# Tuning a minibinder against Immunity protein 8

The target is Immunity protein 8 of a polymorphic toxin system from Actinomycetes.

Target sequence: MGEWLPVVYRGDEAWIGIMPDGRIGVGVELEGRATLEDSRFVPLWPLLERPFSKCLDELSQEWDTLGKGGVSTPEKLMELTVESAWNSGRPYWMRLAALWVIEMTHSENFDPGFVREILNEMRRSEIVESEVRNRMQQTTSIFPPADGE

Starting binder sequence: MTRLEKYRRNFEKIKEEYKKHPEEYSDLEDVIEKIDGDLEKLKKLGQYNYIEVEIIFYQYHDDLVPMFEKVR

Predicted starting complex, target first:
Amino acid sequence: MGEWLPVVYRGDEAWIGIMPDGRIGVGVELEGRATLEDSRFVPLWPLLERPFSKCLDELSQEWDTLGKGGVSTPEKLMELTVESAWNSGRPYWMRLAALWVIEMTHSENFDPGFVREILNEMRRSEIVESEVRNRMQQTTSIFPPADGE
Amino acid sequence: MTRLEKYRRNFEKIKEEYKKHPEEYSDLEDVIEKIDGDLEKLKKLGQYNYIEVEIIFYQYHDDLVPMFEKVR
Repeated sequence: MGEWLPVVYRGDEAWIGIMPDGRIGVGVELEGRATLEDSRFVPLWPLLERPFSKCLDELSQEWDTLGKGGVSTPEKLMELTVESAWNSGRPYWMRLAALWVIEMTHSENFDPGFVREILNEMRRSEIVESEVRNRMQQTTSIFPPADGE
Repeated sequence: MTRLEKYRRNFEKIKEEYKKHPEEYSDLEDVIEKIDGDLEKLKKLGQYNYIEVEIIFYQYHDDLVPMFEKVR
């Protein structure tokens, strides 16, 4: 049993870190409060309001430490956060998650199975506003596979 | 001011305005009851802390934010 280790500042006085039991969690600077798994990643929903690439960079910078907490890559943590927000049924957070998924389609290290599956769900959902749905269409229809594929 | 501090302050303001003019803000009653109920559950479980309270308020963002702008 270790001590709470704050690692990445989430904002609003909260930190992402390593809980005393070794799992990735969230808390205030001096004390871990919940594992991300037990809190269903809700404490990370505010990250969806941040620029995608900046969030990925900040997590990646500290991943040698955070990766010990049971989530293998920063990309996987971001996937879990998007999945949590999308499955929440809460339109504000679901819409932010959809914008991040569009970004994921242009990034190399996200699981293509995850991205494809969740993008298909989002395209069918009434929650996704028409402007965002149009961007999803442009992402897949404007960048066709290269001729040799 | 943190987002939780804003939510809590504005939520108390909403509850005050609802008490003064319940007919004008009748659409807020269900949200107030749900949030207070969720907060009471945390207290009963001994889990009333910054992160757990914050989690509750995030889930009600869609209900609360438009109303924060209406309350005077």

All structures and binding effects here are model predictions, and experiments might show something different.

## The binder's first helix

Problem. Binder R3 forms a salt bridge with target E49 and hydrogen-bonds through its backbone to target D12. What does R3N do?

Solution. Predicted affinity falls sharply, so the starting design remains the current lead. N3 keeps the backbone bond and adds a side-chain hydrogen bond to target D12, but the salt bridge disappears, and binder Y50 loses touch with target V28. Asparagine probably lacks the reach and charge needed here.

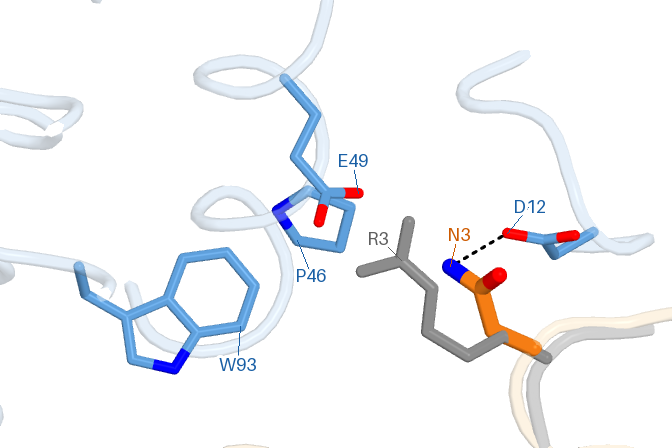
R3N near target D12, P46, E49 and W93, with the old side chain gray, the new one orange and target residues blue. The close-ups each come from a single predicted structure, whose polar contacts are dashed; the text counts only contacts that most of the models share.

Problem. Binder K6 makes no lasting contact with the target. How does K6I fare?

Solution. The mutation is predicted to improve binding and is carried forward. I6 also lacks a regular partner on the target, so the contacts do not explain the gain.

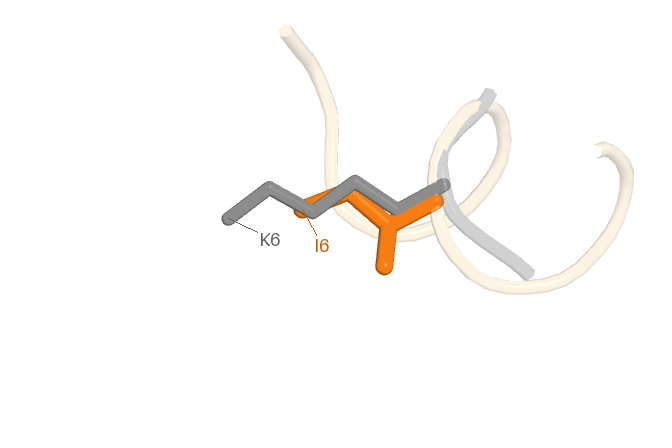
K6I, with no target residue close enough to draw.

## The third helix beside target W45 and R90 to W93

Problem. Binder Q59 lies against target W45, and its backbone hydrogen-bonds to target R90. What follows from Q59L?

Solution. Predicted affinity rises, making this the current lead. L59 preserves both interactions, and its nonpolar side chain probably suits the tryptophan ring better than a polar amide does.

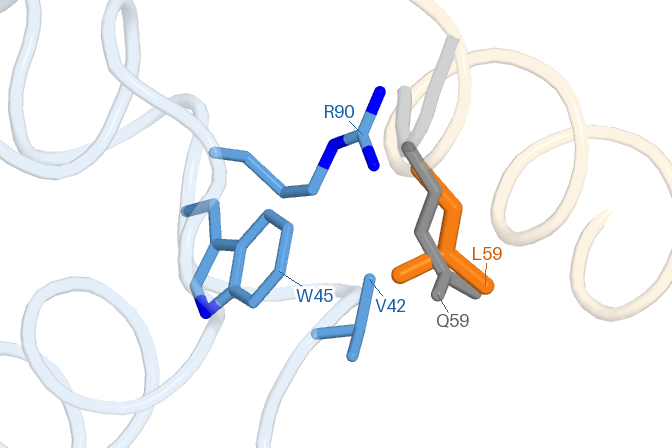
Q59L beside target V42, W45 and R90.

Problem. Binder Y58 hydrogen-bonds to target R10, touches target V42, P46 and W93, and bonds to that tryptophan through its backbone. What is the effect of Y58Q?

Solution. Predicted affinity is about the same, and Y58 stays. Q58 keeps the contacts with target P46 and W93, and trades the R10 bond for one to the V42 backbone. Binder R3 gains a salt bridge with target D12 but nears the like charge of target R10. The tyrosine's side-chain hydrogen bond seems replaceable.

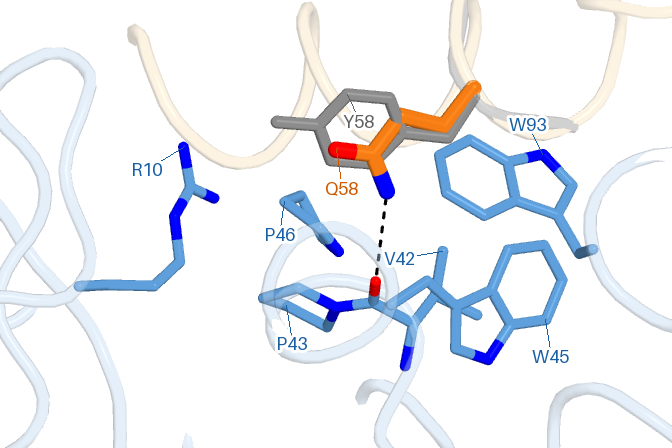
Y58Q among target R10, V42, P46 and W93.

Problem. Binder D62 rests against target P91 and Y92 and hydrogen-bonds to the latter's backbone. What happens with D62P?

Solution. This variant is expected to be a much weaker binder and is dropped. It cannot be placed reliably on the target, so its contacts are unknown. Proline has no side-chain hydrogen-bond acceptor and may also distort the helix.

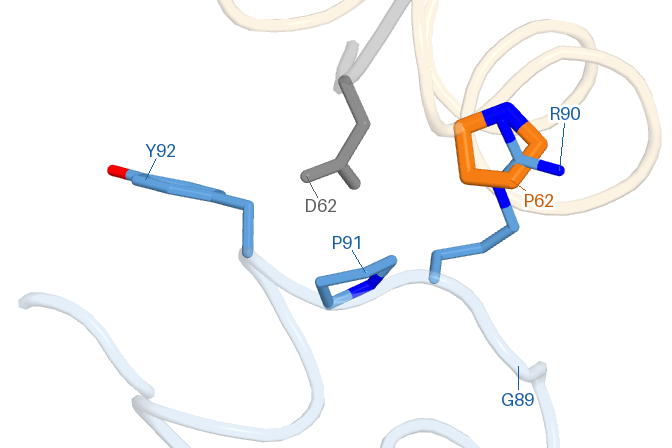
D62P laid onto the earlier design's pose, near target R90, P91 and Y92.

Problem. Binder H61 sits against the aromatic target residues Y92 and W93. How does H61S change binding?

Solution. Predicted affinity decreases greatly, and H61 is retained. The binding arrangement is again uncertain, but serine is plausibly too small to replace the histidine ring against these side chains.

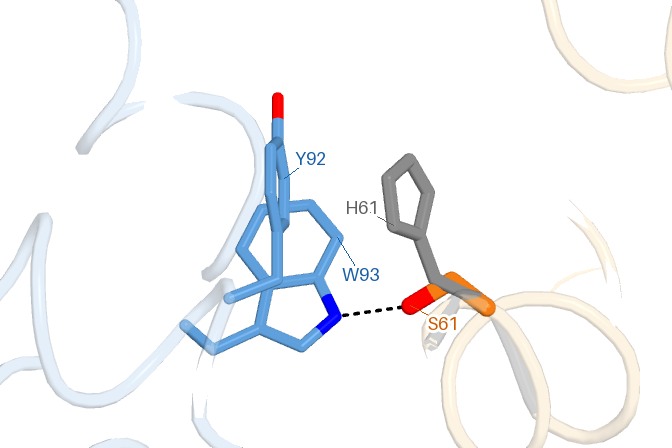
H61S beside target Y92 and W93.

## Around the target's strands and its D12 loop

Problem. Binder I51, in the third helix, nestles against target V26, G27, R33 and P43. What does I51D do?

Solution. It is predicted to impair binding severely and is discarded. D51 touches only target A34. Binder N49 loses target R33, and binder Y50 loses target D12 and V28, although binder R3 gains a salt bridge with that aspartate. A charge on this largely nonpolar patch probably unsettles the neighbouring contacts.

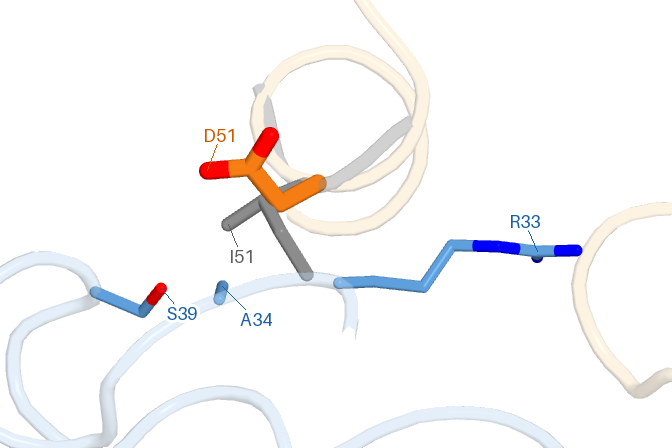
I51D near target R33, A34 and S39, with the old binder laid onto the new pose.

Problem. Binder R3 still pairs with target E49 and bonds through its backbone to target D12. What comes of R3G?

Solution. Predicted affinity falls steeply, so arginine stays. G3 keeps only the backbone bond. Among other shifts, binder H61 loses target W93, and binder E54 approaches the like-charged target D12. The missing salt bridge is a likely cause, and glycine may also loosen the helix.

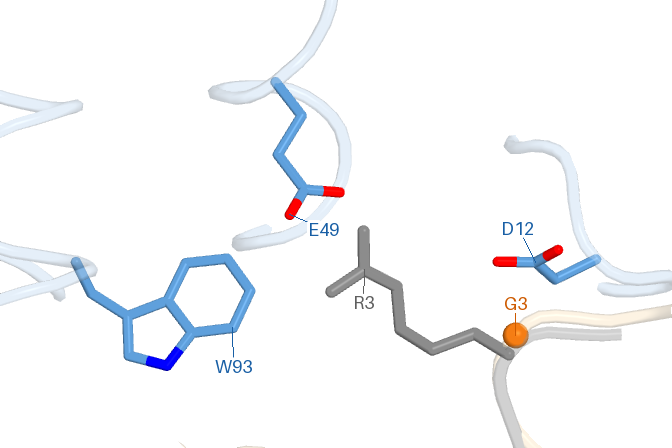
R3G near target D12, E49 and W93.

Problem. Binder I51 covers target V26, G27, R33 and P43. How does the shorter side chain of I51V compare?

Solution. The variant is expected to be a weaker binder and is set aside. V51 keeps the other contacts but misses target G27, suggesting that this patch rewards filling the space as well as nonpolar character.

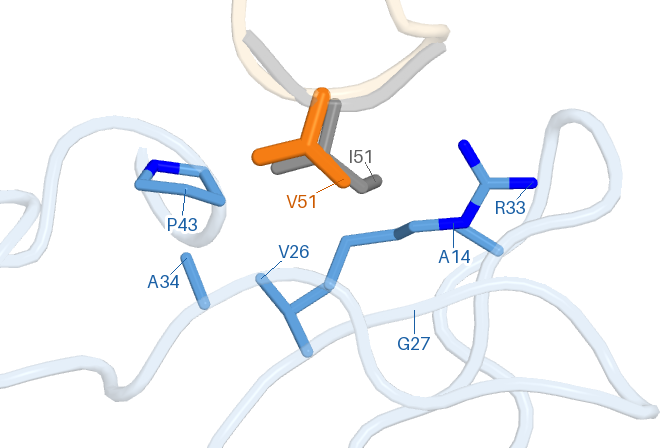
I51V among target V26, G27, R33 and P43.

## Along the third helix

Problem. Binder D62 meets target P91 and Y92, including the tyrosine's backbone. What happens when D62E lengthens the acid?

Solution. This step is predicted to diminish binding greatly, and the current lead stands. E62 retains those interactions and even adds a salt bridge with target R95, so the contacts do not account for the loss. The longer side chain may hold the backbone bond only with strain.

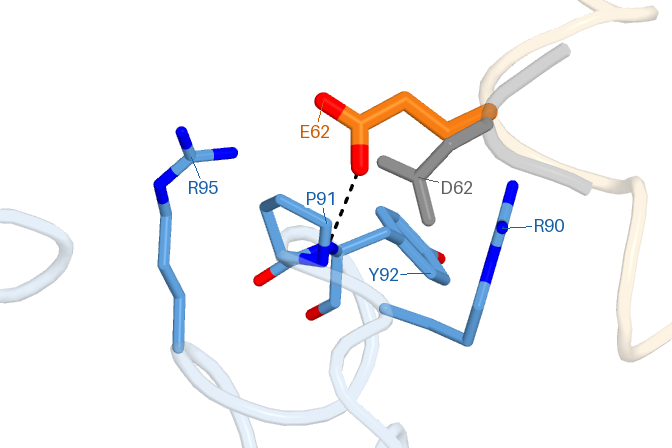
D62E beside target P91, Y92 and R95.

Problem. Binder I55 leans on target V42 and P43. What does I55V change?

Solution. Predicted affinity is essentially unchanged, and I55 stays. V55 reaches the same residues, so a smaller branched side chain appears sufficient here.

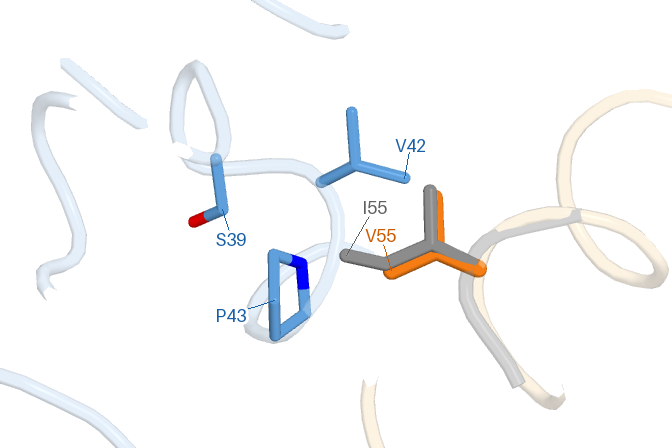
I55V near target S39, V42 and P43.

Problem. Binder D62 both touches target P91 and Y92 and hydrogen-bonds to the backbone there. How does D62S fare?

Solution. Predicted affinity decreases sharply, so D62 remains. S62 keeps the hydrogen bond but loses the packing, while binder E54 nears the negative target D12. Together with the proline and glutamate results, this suggests that aspartate's particular size and shape matter beyond the bond alone.

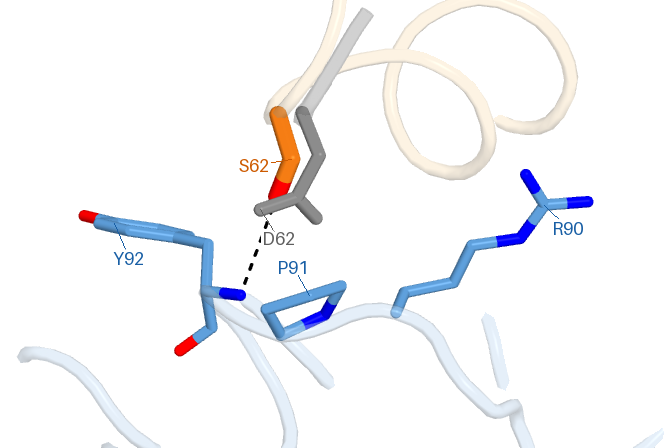
D62S beside target R90, P91 and Y92.

Problem. Binder I56 has no consistent partner on the target. What is the effect of I56V?

Solution. Predicted binding holds about level, and the mutation is not adopted. V56 does not engage the target either, which may be why trimming it matters little.

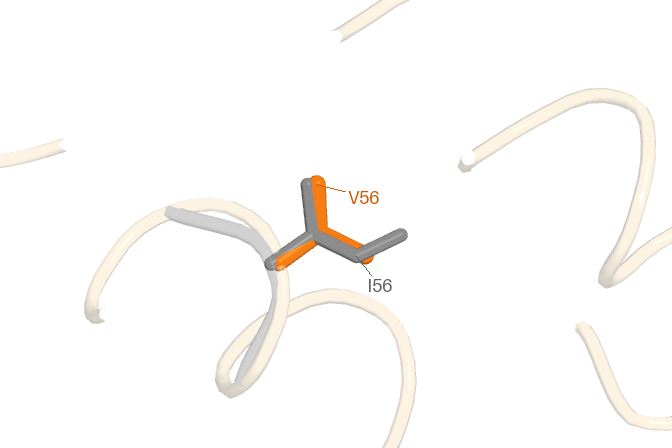
I56V, with no target residue near enough to show.

Problem. Binder E54 forms a salt bridge with target R10. What follows from E54M?

Solution. The result is expected to be a far weaker binder, and E54 is kept. M54 touches target P43 instead, and binder T2 loses contact with target D12. The new nonpolar contact apparently cannot replace the charge pair.

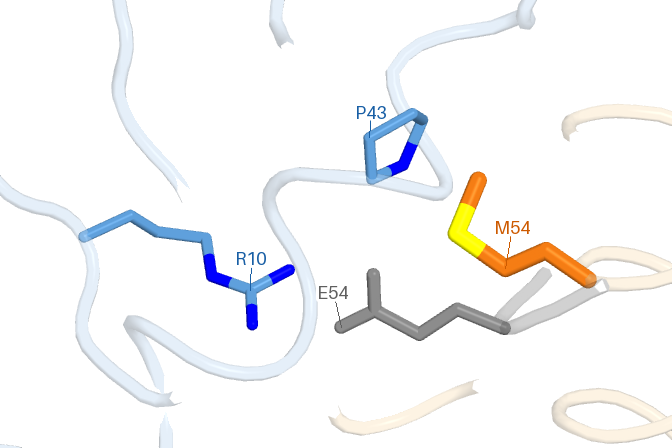
E54M near target R10 and P43.

Problem. Binder D63 makes no persistent contact with the target. What does D63T do?

Solution. It is predicted to impair binding strongly and is rejected. T63 makes no such contact either, leaving the loss unexplained by the interface. One possibility is that the β-branched threonine destabilizes the helix.

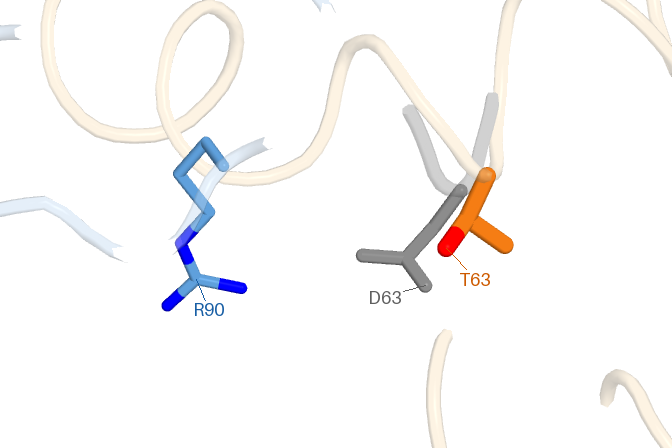
D63T near target R90.

Problem. Binder Y58 hydrogen-bonds to target R10 and lies against target V42, P46 and W93. How does Y58L compare?

Solution. It is predicted to boost binding and joins the current lead. L58 gives up the bond to target R10 but keeps the packing and its backbone bond to target W93. Binder R3 gains contact and a salt bridge with target D12, while binder E54 moves near that same acid. Glutamine also brought this salt bridge without a net gain, so leucine's nonpolar fit is the likelier explanation.

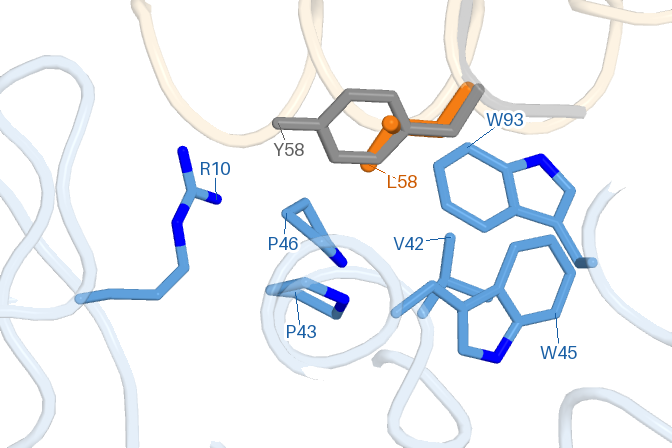
Y58L among target R10, V42, P46 and W93.

## The flanks near target R33 and E49

Problem. Binder E52 only grazes target R33 and A34. What comes of E52W?

Solution. Predicted affinity stays much the same, and E52 remains. W52 hydrogen-bonds to the backbone of target R33 and touches target A34 and S39. Binder L59 gains packing against target R90, while binder R3 loses its packing against target D12. The added surface may be too exposed to contribute much.

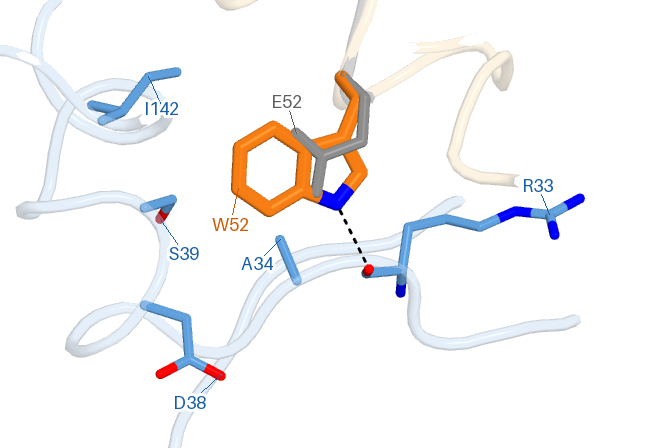
E52W near target R33, A34 and S39, with the old binder laid onto the new pose.

Problem. Binder R3 now forms salt bridges with target D12 and E49 and also touches target P46. What happens with R3Y?

Solution. Predicted affinity falls a long way, and R3 is retained. Y3 touches the same residues, keeps the backbone bond to target D12 and hydrogen-bonds to target E49, but forms no salt bridge. As with asparagine and glycine, losing the positive charge is the probable cause.

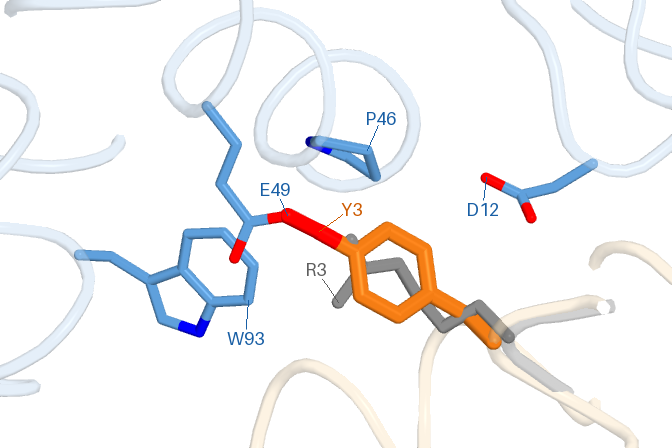
R3Y near target D12, P46 and E49.

## What the target wants from a binder

The best design carries K6I+Y58L+Q59L. It is expected to be a much stronger binder than the start, and its interface is modelled with confidence.

Final binder sequence: MTRLEIYRRNFEKIKEEYKKHPEEYSDLEDVIEKIDGDLEKLKKLGQYNYIEVEIIFLLYHDDLVPMFEKVR

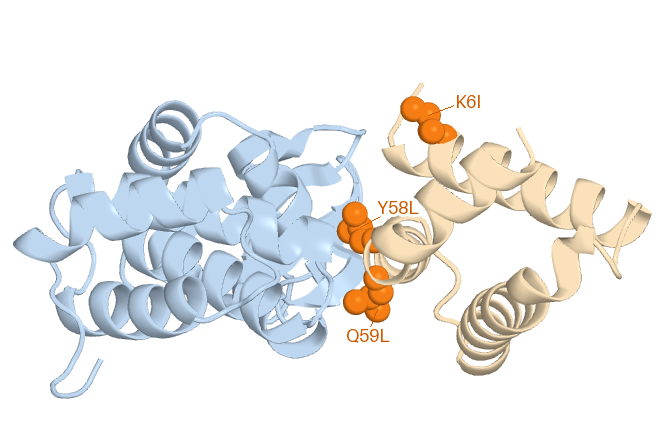
The final complex, with the target pale blue, the binder pale orange and the side chains of K6I+Y58L+Q59L as orange spheres.

The predictions favor a nonpolar face on the binder's third helix: I51 against target V26, G27 and R33, isoleucine or valine at 55 against target V42 and P43, and leucines at 58 and 59 over target V42, W45, P46 and W93.

Around that face, they favor specific polar partners. Binder R3 pairs with target D12 and E49, binder E54 pairs with target R10, the ring of binder H61 meets target Y92 and W93, and binder D62 fits against target P91 and Y92. Isoleucine at binder position 6 and aspartate at 63 are also preferred, for reasons the contacts do not reveal.

The predictions argue against removing the charge at binder positions 3 or 54, shortening 51 or making it acidic, shrinking 61, and replacing D62 even with glutamate. Extra contacts, such as those of tryptophan at binder position 52, do not necessarily raise predicted affinity.